Client: My target is a bacterial magnesium transporter MgtE intracellular domain-containing protein, possibly just one domain: MKKYFYSHIIEIDSIILELNKLDLSESEKTHLITLIDSSIHHVVLDAILSELSPEDKKIFLEHLSSDEHDKIWQLLNGKIENIENKIKKAAEALKEELRKDIKDTKENE

My starting binder is this nanobody: EVQLVESGGGLVQPGGSLTLSCAASGFTLSDYGAAWYRQAPGKKRELVAGILFSGSIEYMDSVKGRFTISRDNAKNSVYLQMNSLRAEDTAVYYCAAPSYTDGIYRGYWGQGTLVTVSS

Modelled complex:
């Protein structure tokens, strides 16, 4: 099972490749990648929760806590139009900001 | 022991071609991502080309259309075909095998192979 219900549509590998431009230790890379993974997770959840009624938020969070990925997608596709694209766009906005920050750090070293 | 070994570097004229090879030993390269980085004297290391865990391929803008990354799982190797070489491509080229699994980053690096593009 994938770590998150959205793992099939969101990748962080490109950010990992960008981080490897920097002269970082393995532990520093692990720490930063963990923070990036968590930040993307929060952005995705915020995008979803902003579109759901209070009742549907409870159902979503219950399915999330039980790792019922198929039930999550059934709910989201039934309640939010173009939800996969909205999730992708929210994550891509953050990923672009992170790529820029990594590029700026490289240029200032 | 775990090792990545680059080969194929050398001196080439502008407009020429080279193929870089990277052989992995002590681990299965297909379980990792694979990437080529380069570093010129006095400059920061940059990503040249990468194969993501998903299998998607990325290139830096300045090498798109000129360079091709590929992987041969049977030979446990990754390659970089470099065509239409320019003076700015002069650098030490490094092979890397990054992985992020179960919240832990792991990465192996080669020692590098020098590519010089000069008349």
């Amino acid at each position: 099972m994938k770590k998150y219900f959205y793992s099939h549509i969101i990748e962080i590998d490109s950010i990992i490749l960008e981080l490897n431009k920097l002269d970082l230790s393995e532990s520093e890379k692990t720490h930063l990648i963990t923070l990036i993974d968590s930040s993307i997770h929060h952005v995705v959840l915020d995008a979803i929760l902003s579109e759901l009624s209070p009742e549907d938020k409870k159902i979503f969070l219950e399915h999330l806590s039980s790792d019922e990925h198929d039930k999550i997608w059934q709910l989201l596709n039934g309640k939010i139009e173009n939800i996969e694209n909205k999730i992708k766009k929210a994550a891509e906005a953050l990923k672009e900001e992170l790529r820029k920050d990594i590029k700026d750090t490289k240029e200032n070293e | 022991e775990v090792q990545l070994v680059e080969s194929g570097g050398g001196l080439v004229q502008p407009g020429g071609s080279l193929t870089l090879s990277c052989a992995a030993s002590g681990f299965t390269l297909s379980d990792y991502g694979a990437a080529w980085y380069r570093q010129a004297p006095g400059k920061k290391r940059e990503l040249v080309a990468g194969i993501l865990f998903s299998g998607s391929i990325e290139y830096m803008d300045s090498v798109k259309g000129r360079f091709t990354i590929s992987r041969d799982n049977a030979k446990n190797s990754v390659y970089l075909q470099m065509n239409s070489l320019r003076a700015e491509d002069t650098a030490v080229y490094y092979c890397a095998a990054p992985s992020y699994t179960d919240g832990i980053y792991r990465g192996y690096w080669g020692q590098g192979t020098l590519v010089t593009v000069s008349s």

Where do they meet?

Consultant: At a mostly helical site that includes target residues D13, I16, L17, N20 and I33. Numbering is sequential along each chain. The structures are computed, so every effect on binding is a prediction, not a measurement.

Client: With the start as the current lead, what does E58F do?

Consultant: Binder E58, in CDR2, lies near the like-charged target E11. Predicted affinity decreases, so E58 stays. No reliable pose emerges, but removing that charge is apparently not enough to help.

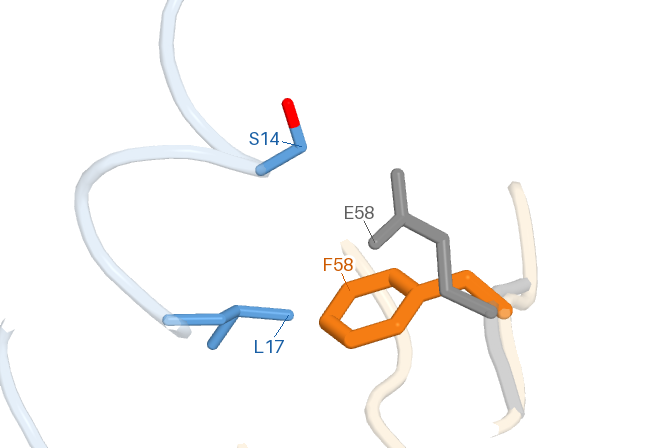
E58F is overlaid on the earlier pose near target S14 and L17, with the old side chain gray, the new one orange and target residues blue. Here and below, any dashes link polar atoms that lie close in one sampled model; only those that persist from model to model count as bonds in the text.

Client: And Y105R?

Consultant: Y105, in CDR3, rests against target I16, E26, K29, T30 and I33 and hydrogen-bonds to N20. The mutation is predicted to be harmful and is dropped. The pose is uncertain; a flexible, charged arginine may cover this partly hydrophobic patch poorly.

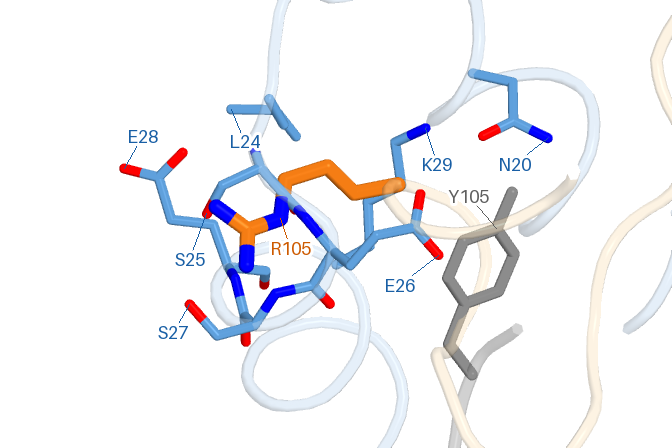
Y105R is overlaid on the earlier pose near target N20, E26 and K29.

Client: What about G107R?

Consultant: This CDR3 glycine only grazes target E26. Predicted binding is weaker, so glycine remains. The variant has no dependable placement, though arginine might crowd the site or repel target K29.

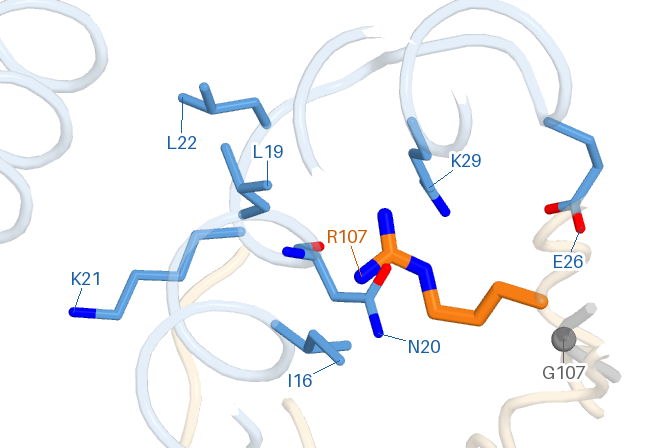
G107R is shown on the earlier pose beside target N20, E26 and K29.

Client: Y100K together with Y105D?

Consultant: Y100, also in CDR3, contacts target I12, I16 and I33, while Y105 covers the adjoining patch. The predicted effect is negative, and both tyrosines stay. The geometry is unresolved, but charges probably suit those isoleucines less well than rings do.

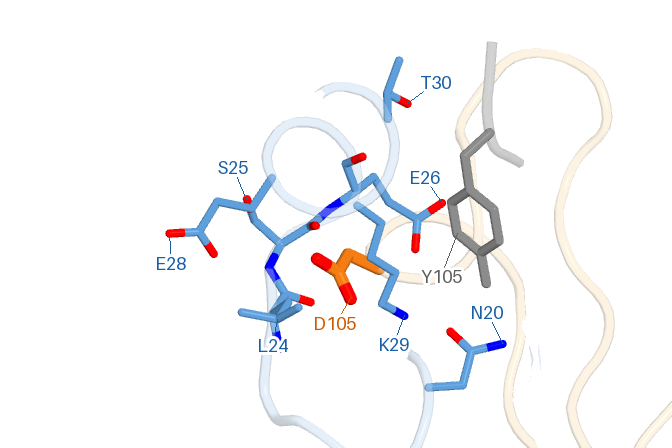
Y105D is superimposed on the earlier pose near target E26, K29 and T30.

Client: How does G33S fare?

Consultant: G33, in CDR1, has no stable contact with the target. Predicted affinity increases greatly, making this the current lead. Serine sits against target D13 and hydrogen-bonds to it. Binder S54 and Y100 gain hydrogen bonds to target E11 and T34 respectively, while F53 loses its backbone bond to target D13 and Y100 leaves target I12. A small, neutral polar side chain likely gives the D13 carboxylate a partner that glycine cannot.

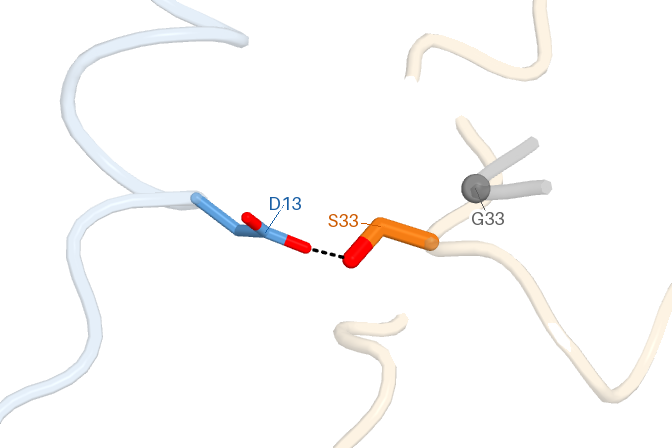
G33S is shown beside target D13.

Client: Suppose we combine E58R, Y105W and G107V?

Consultant: E58 now brushes target S14 and L17. Y105 holds its patch, bonding to target N20 and, through its backbone, T30; the G107 backbone bonds to target E26. Predicted affinity is much lower, and none is kept. Added bulk in CDR3 may be responsible, but the pose is uncertain and the mutations cannot be separated.

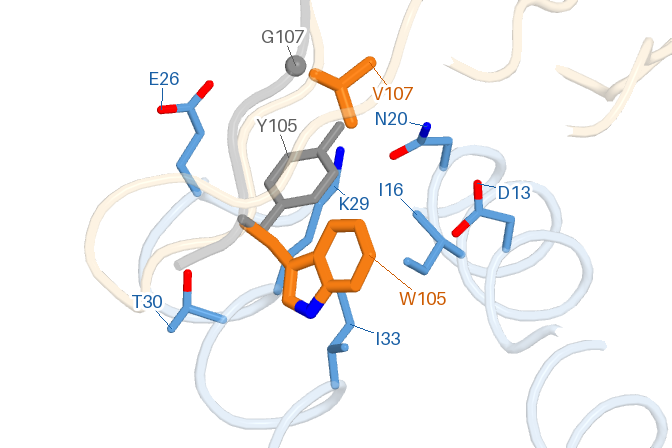
Y105W and G107V are overlaid on the earlier pose near target N20, E26 and T30.

Client: What about S33N, S54N and E58H?

Consultant: S33 hydrogen-bonds to target D13, S54 in CDR2 bonds to target E11, and E58 skims target S14 and L17. Predicted binding is stronger, and all three enter the current lead. N33 rests on target D13 without the hydrogen bond, while N54 and H58 only graze target E11 and S14 respectively. Binder P98 loses contact with target I16. These contacts do not explain the gain.

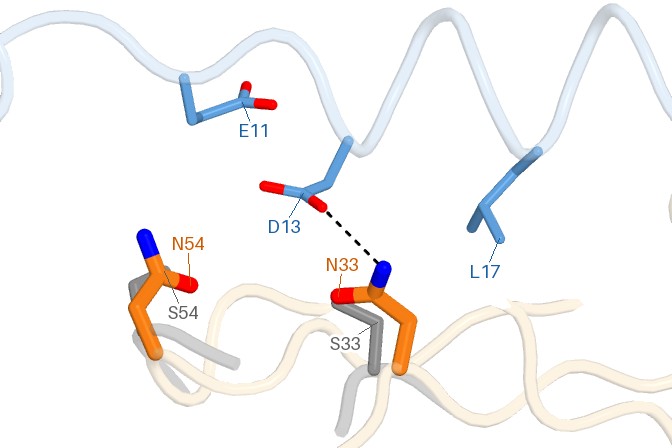
S33N and S54N are shown with target E11, D13 and L17.

Client: And N33S, Y100F and Y105L?

Consultant: N33 touches target D13, and the tyrosines cover the target's isoleucines, hydrogen-bonding to its T34 and N20. The predicted effect is strongly negative, so the current lead stands. No pose is trustworthy. Since serine has already suited position 33, I suspect the loss of both tyrosines.

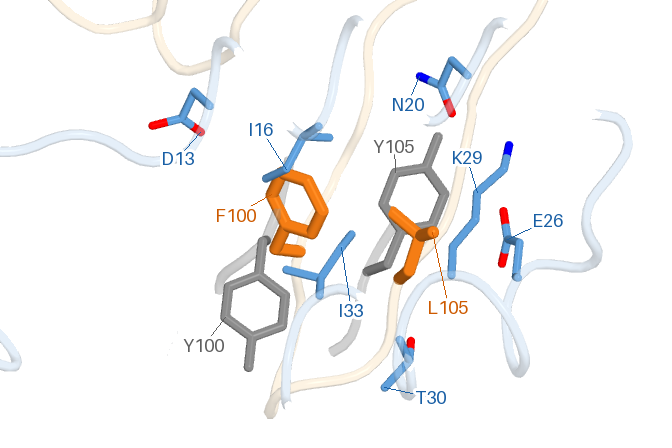
Y100F and Y105L are placed on the earlier pose near target I16, N20 and I33.

Client: What does Y105S do alone?

Consultant: Y105 still spans target I16, E26, K29, T30 and I33 and bonds to N20. Predicted affinity decreases sharply, and tyrosine stays. The variant cannot be placed reliably; serine keeps a hydroxyl but is probably too small to cover that surface.

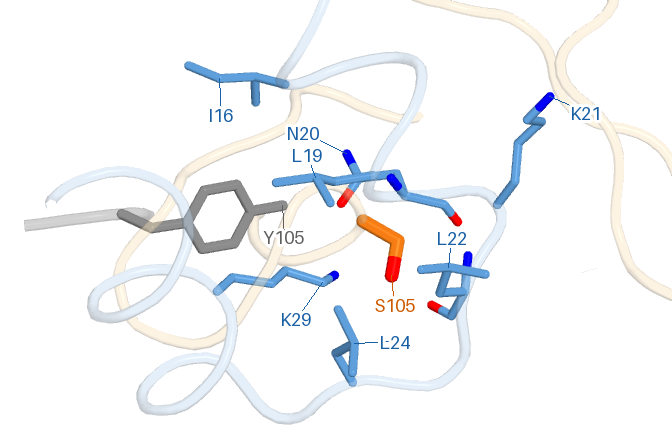
Y105S is overlaid on the earlier pose near target I16, N20 and K29.

Client: How about F53R, Y105L and G107E?

Consultant: F53, in CDR2, leans on target D13, Y105 covers its usual patch, and G107 brushes target E26. The combination is predicted to be harmless but no improvement, so it is not adopted. R53 forms a salt bridge with target D13, and L105 touches only target K29 and I33. E107 hydrogen-bonds to target N20 and salt-bridges to K29, while binder P98 regains target I16. The new charge pairs may offset leucine's smaller footprint.

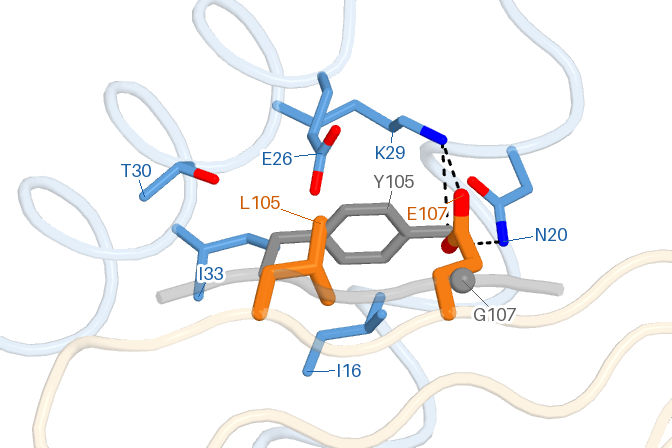
Y105L and G107E are shown with target N20, K29 and I33.

Client: What happens with N33G, L52K and G103A?

Consultant: N33 contacts target D13; L52, in CDR2, lies against target E11, D13, S14 and L17; and G103, in CDR3, skims target T30 and T34. Predicted binding is far weaker, and all three are discarded. There is no convincing pose. Returning to glycine at 33 plausibly costs the D13 contact, though the other mutations may contribute.

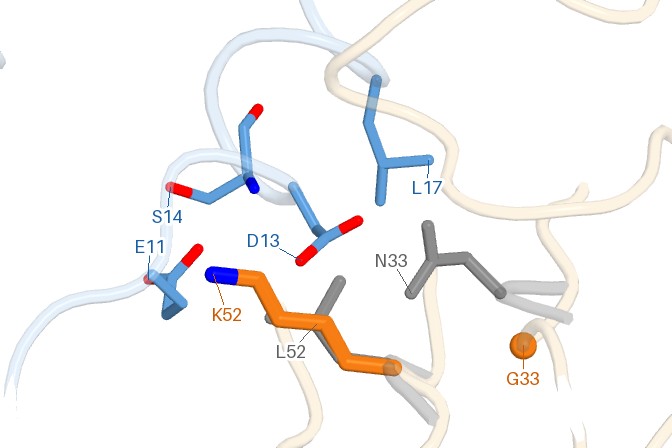
L52K and N33G are superimposed on the earlier pose near target E11, D13, S14 and L17.

Client: And N33S with P98V?

Consultant: N33 sits against target D13, and P98, in CDR3, against target L17. The pair is predicted to be helpful and becomes the current lead. S33 restores the hydrogen bond to target D13, and V98 reaches target D13, I16 and L17. Binder F53 picks up target E11, and Y100 shifts its hydrogen bond from target T34 to D37. Binder L52 loses target L17, and Y105 its bond to target N20. Valine may fit the hydrophobic helix face better, but either mutation could supply the gain.

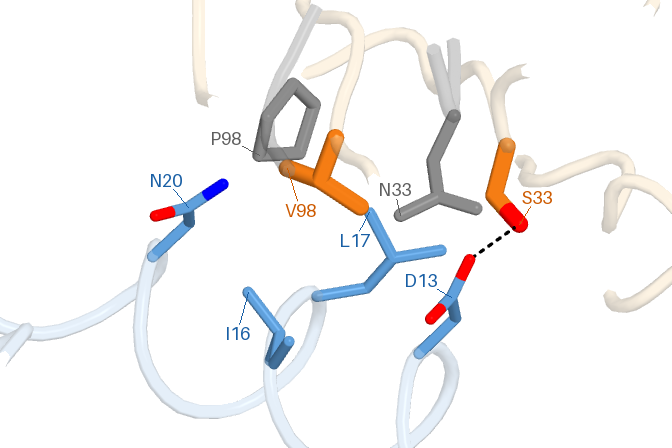
P98V and N33S are shown with target D13, I16, L17 and N20.

Client: What about Y105F?

Consultant: Y105 now contacts target I16, K29 and I33. Predicted affinity is lower, so tyrosine is retained. Phenylalanine keeps those contacts and adds target E26 and T30, so local packing does not explain the decline. Framework shifts might matter: binder Y37 stops packing against target N20, and binder R45 loses its bond to that residue's backbone.

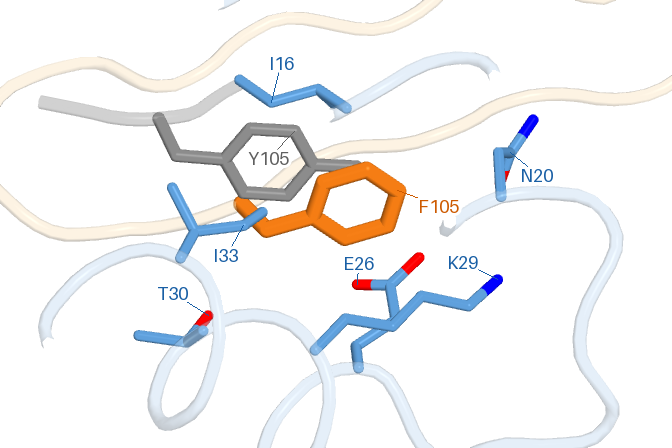
Y105F is shown among target I16, N20, E26, K29, T30 and I33.

Client: How does L52D compare?

Consultant: L52 lies against target E11, D13 and S14. This mutation is predicted to be very harmful, and leucine stays. Aspartate makes no lasting contact, and binder F53 loses target D13. The likely cause is lost packing plus repulsion from the two target acids.

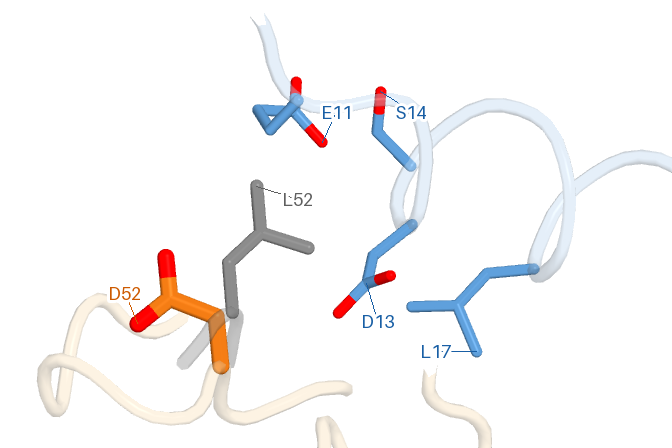
L52D is shown near target E11, D13, S14 and L17.

Client: And S33D, S99E and Y105F together?

Consultant: S33 bonds to target D13, which S99 in CDR3 lightly touches, and Y105 covers target I16, K29 and I33. Predicted affinity decreases steeply, leaving the current lead in place. The pose is unresolved, but two new acids near D13 probably repel it, and Y105F is already unfavorable alone.

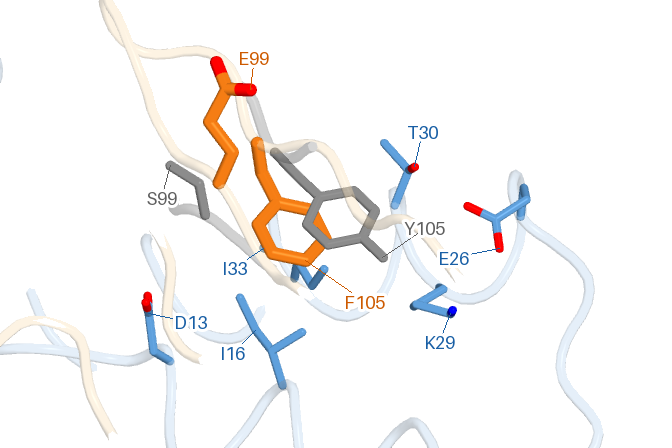
Y105F and S99E are overlaid on the earlier pose near target D13, I16 and K29.

Client: What does N54L do?

Consultant: N54 makes only glancing contact with target E11. The predicted effect is negative, so asparagine remains. Leucine finds no steady partner; a polar residue may better suit this acidic edge.

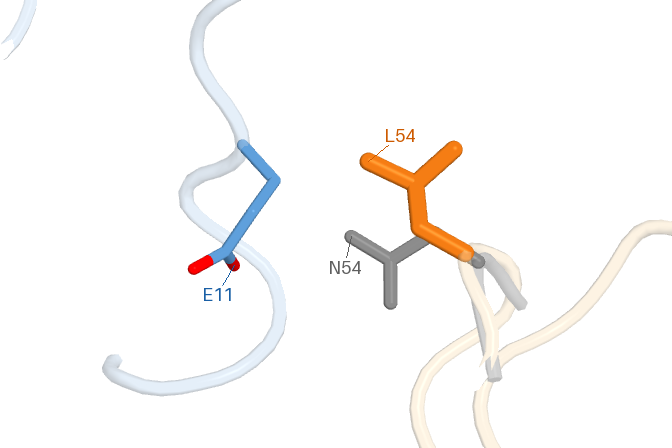
N54L is shown near target E11.

Client: And I57T?

Consultant: I57, in CDR2, has no consistent target contact. Predicted affinity is essentially unchanged, and the mutation is not carried forward. Threonine also stays clear of the target, which probably explains the tolerance, although binder K44 gains a hydrogen bond to the backbone of target E109.

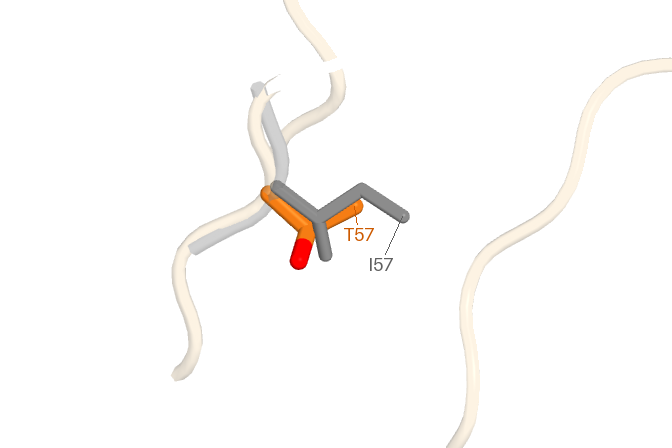
I57T is shown with no target residue close enough to draw.

Client: Which design comes out best overall?

Consultant: The one carrying G33S, S54N, E58H and P98V. Its predicted binding is far stronger than the start's, and its interface is modelled with confidence. Its sequence is: EVQLVESGGGLVQPGGSLTLSCAASGFTLSDYSAAWYRQAPGKKRELVAGILFNGSIHYMDSVKGRFTISRDNAKNSVYLQMNSLRAEDTAVYYCAAVSYTDGIYRGYWGQGTLVTVSS

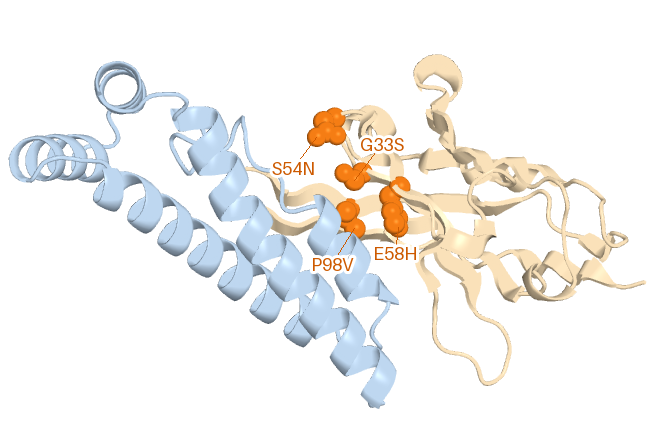
The final complex shows the target in pale blue and the binder in pale orange, with side chains that differ from the start as orange spheres.

Client: So what does this target want from a binder?

Consultant: Around target E11 and D13, the predictions favor a small, neutral polar residue at binder position 33, packing from L52 and F53, and a polar residue at 54. Across target I16, L17 and I33, they favor hydrophobic cover, supplied here by V98 and the tyrosines at 100 and 105, with Y100 also bonding to target D37. Framework residues Y37, K44, R45, L47 and W109 complete the interface around target L17, N20, K21 and the C-terminus, though no variant tests them.

The predictions argue against glycine at 33, acids facing target E11 and D13, and arginine at 107. They also favor keeping Y105: only leucine replaces it without a predicted loss, and only in a variant that adds salt bridges to target D13 and K29.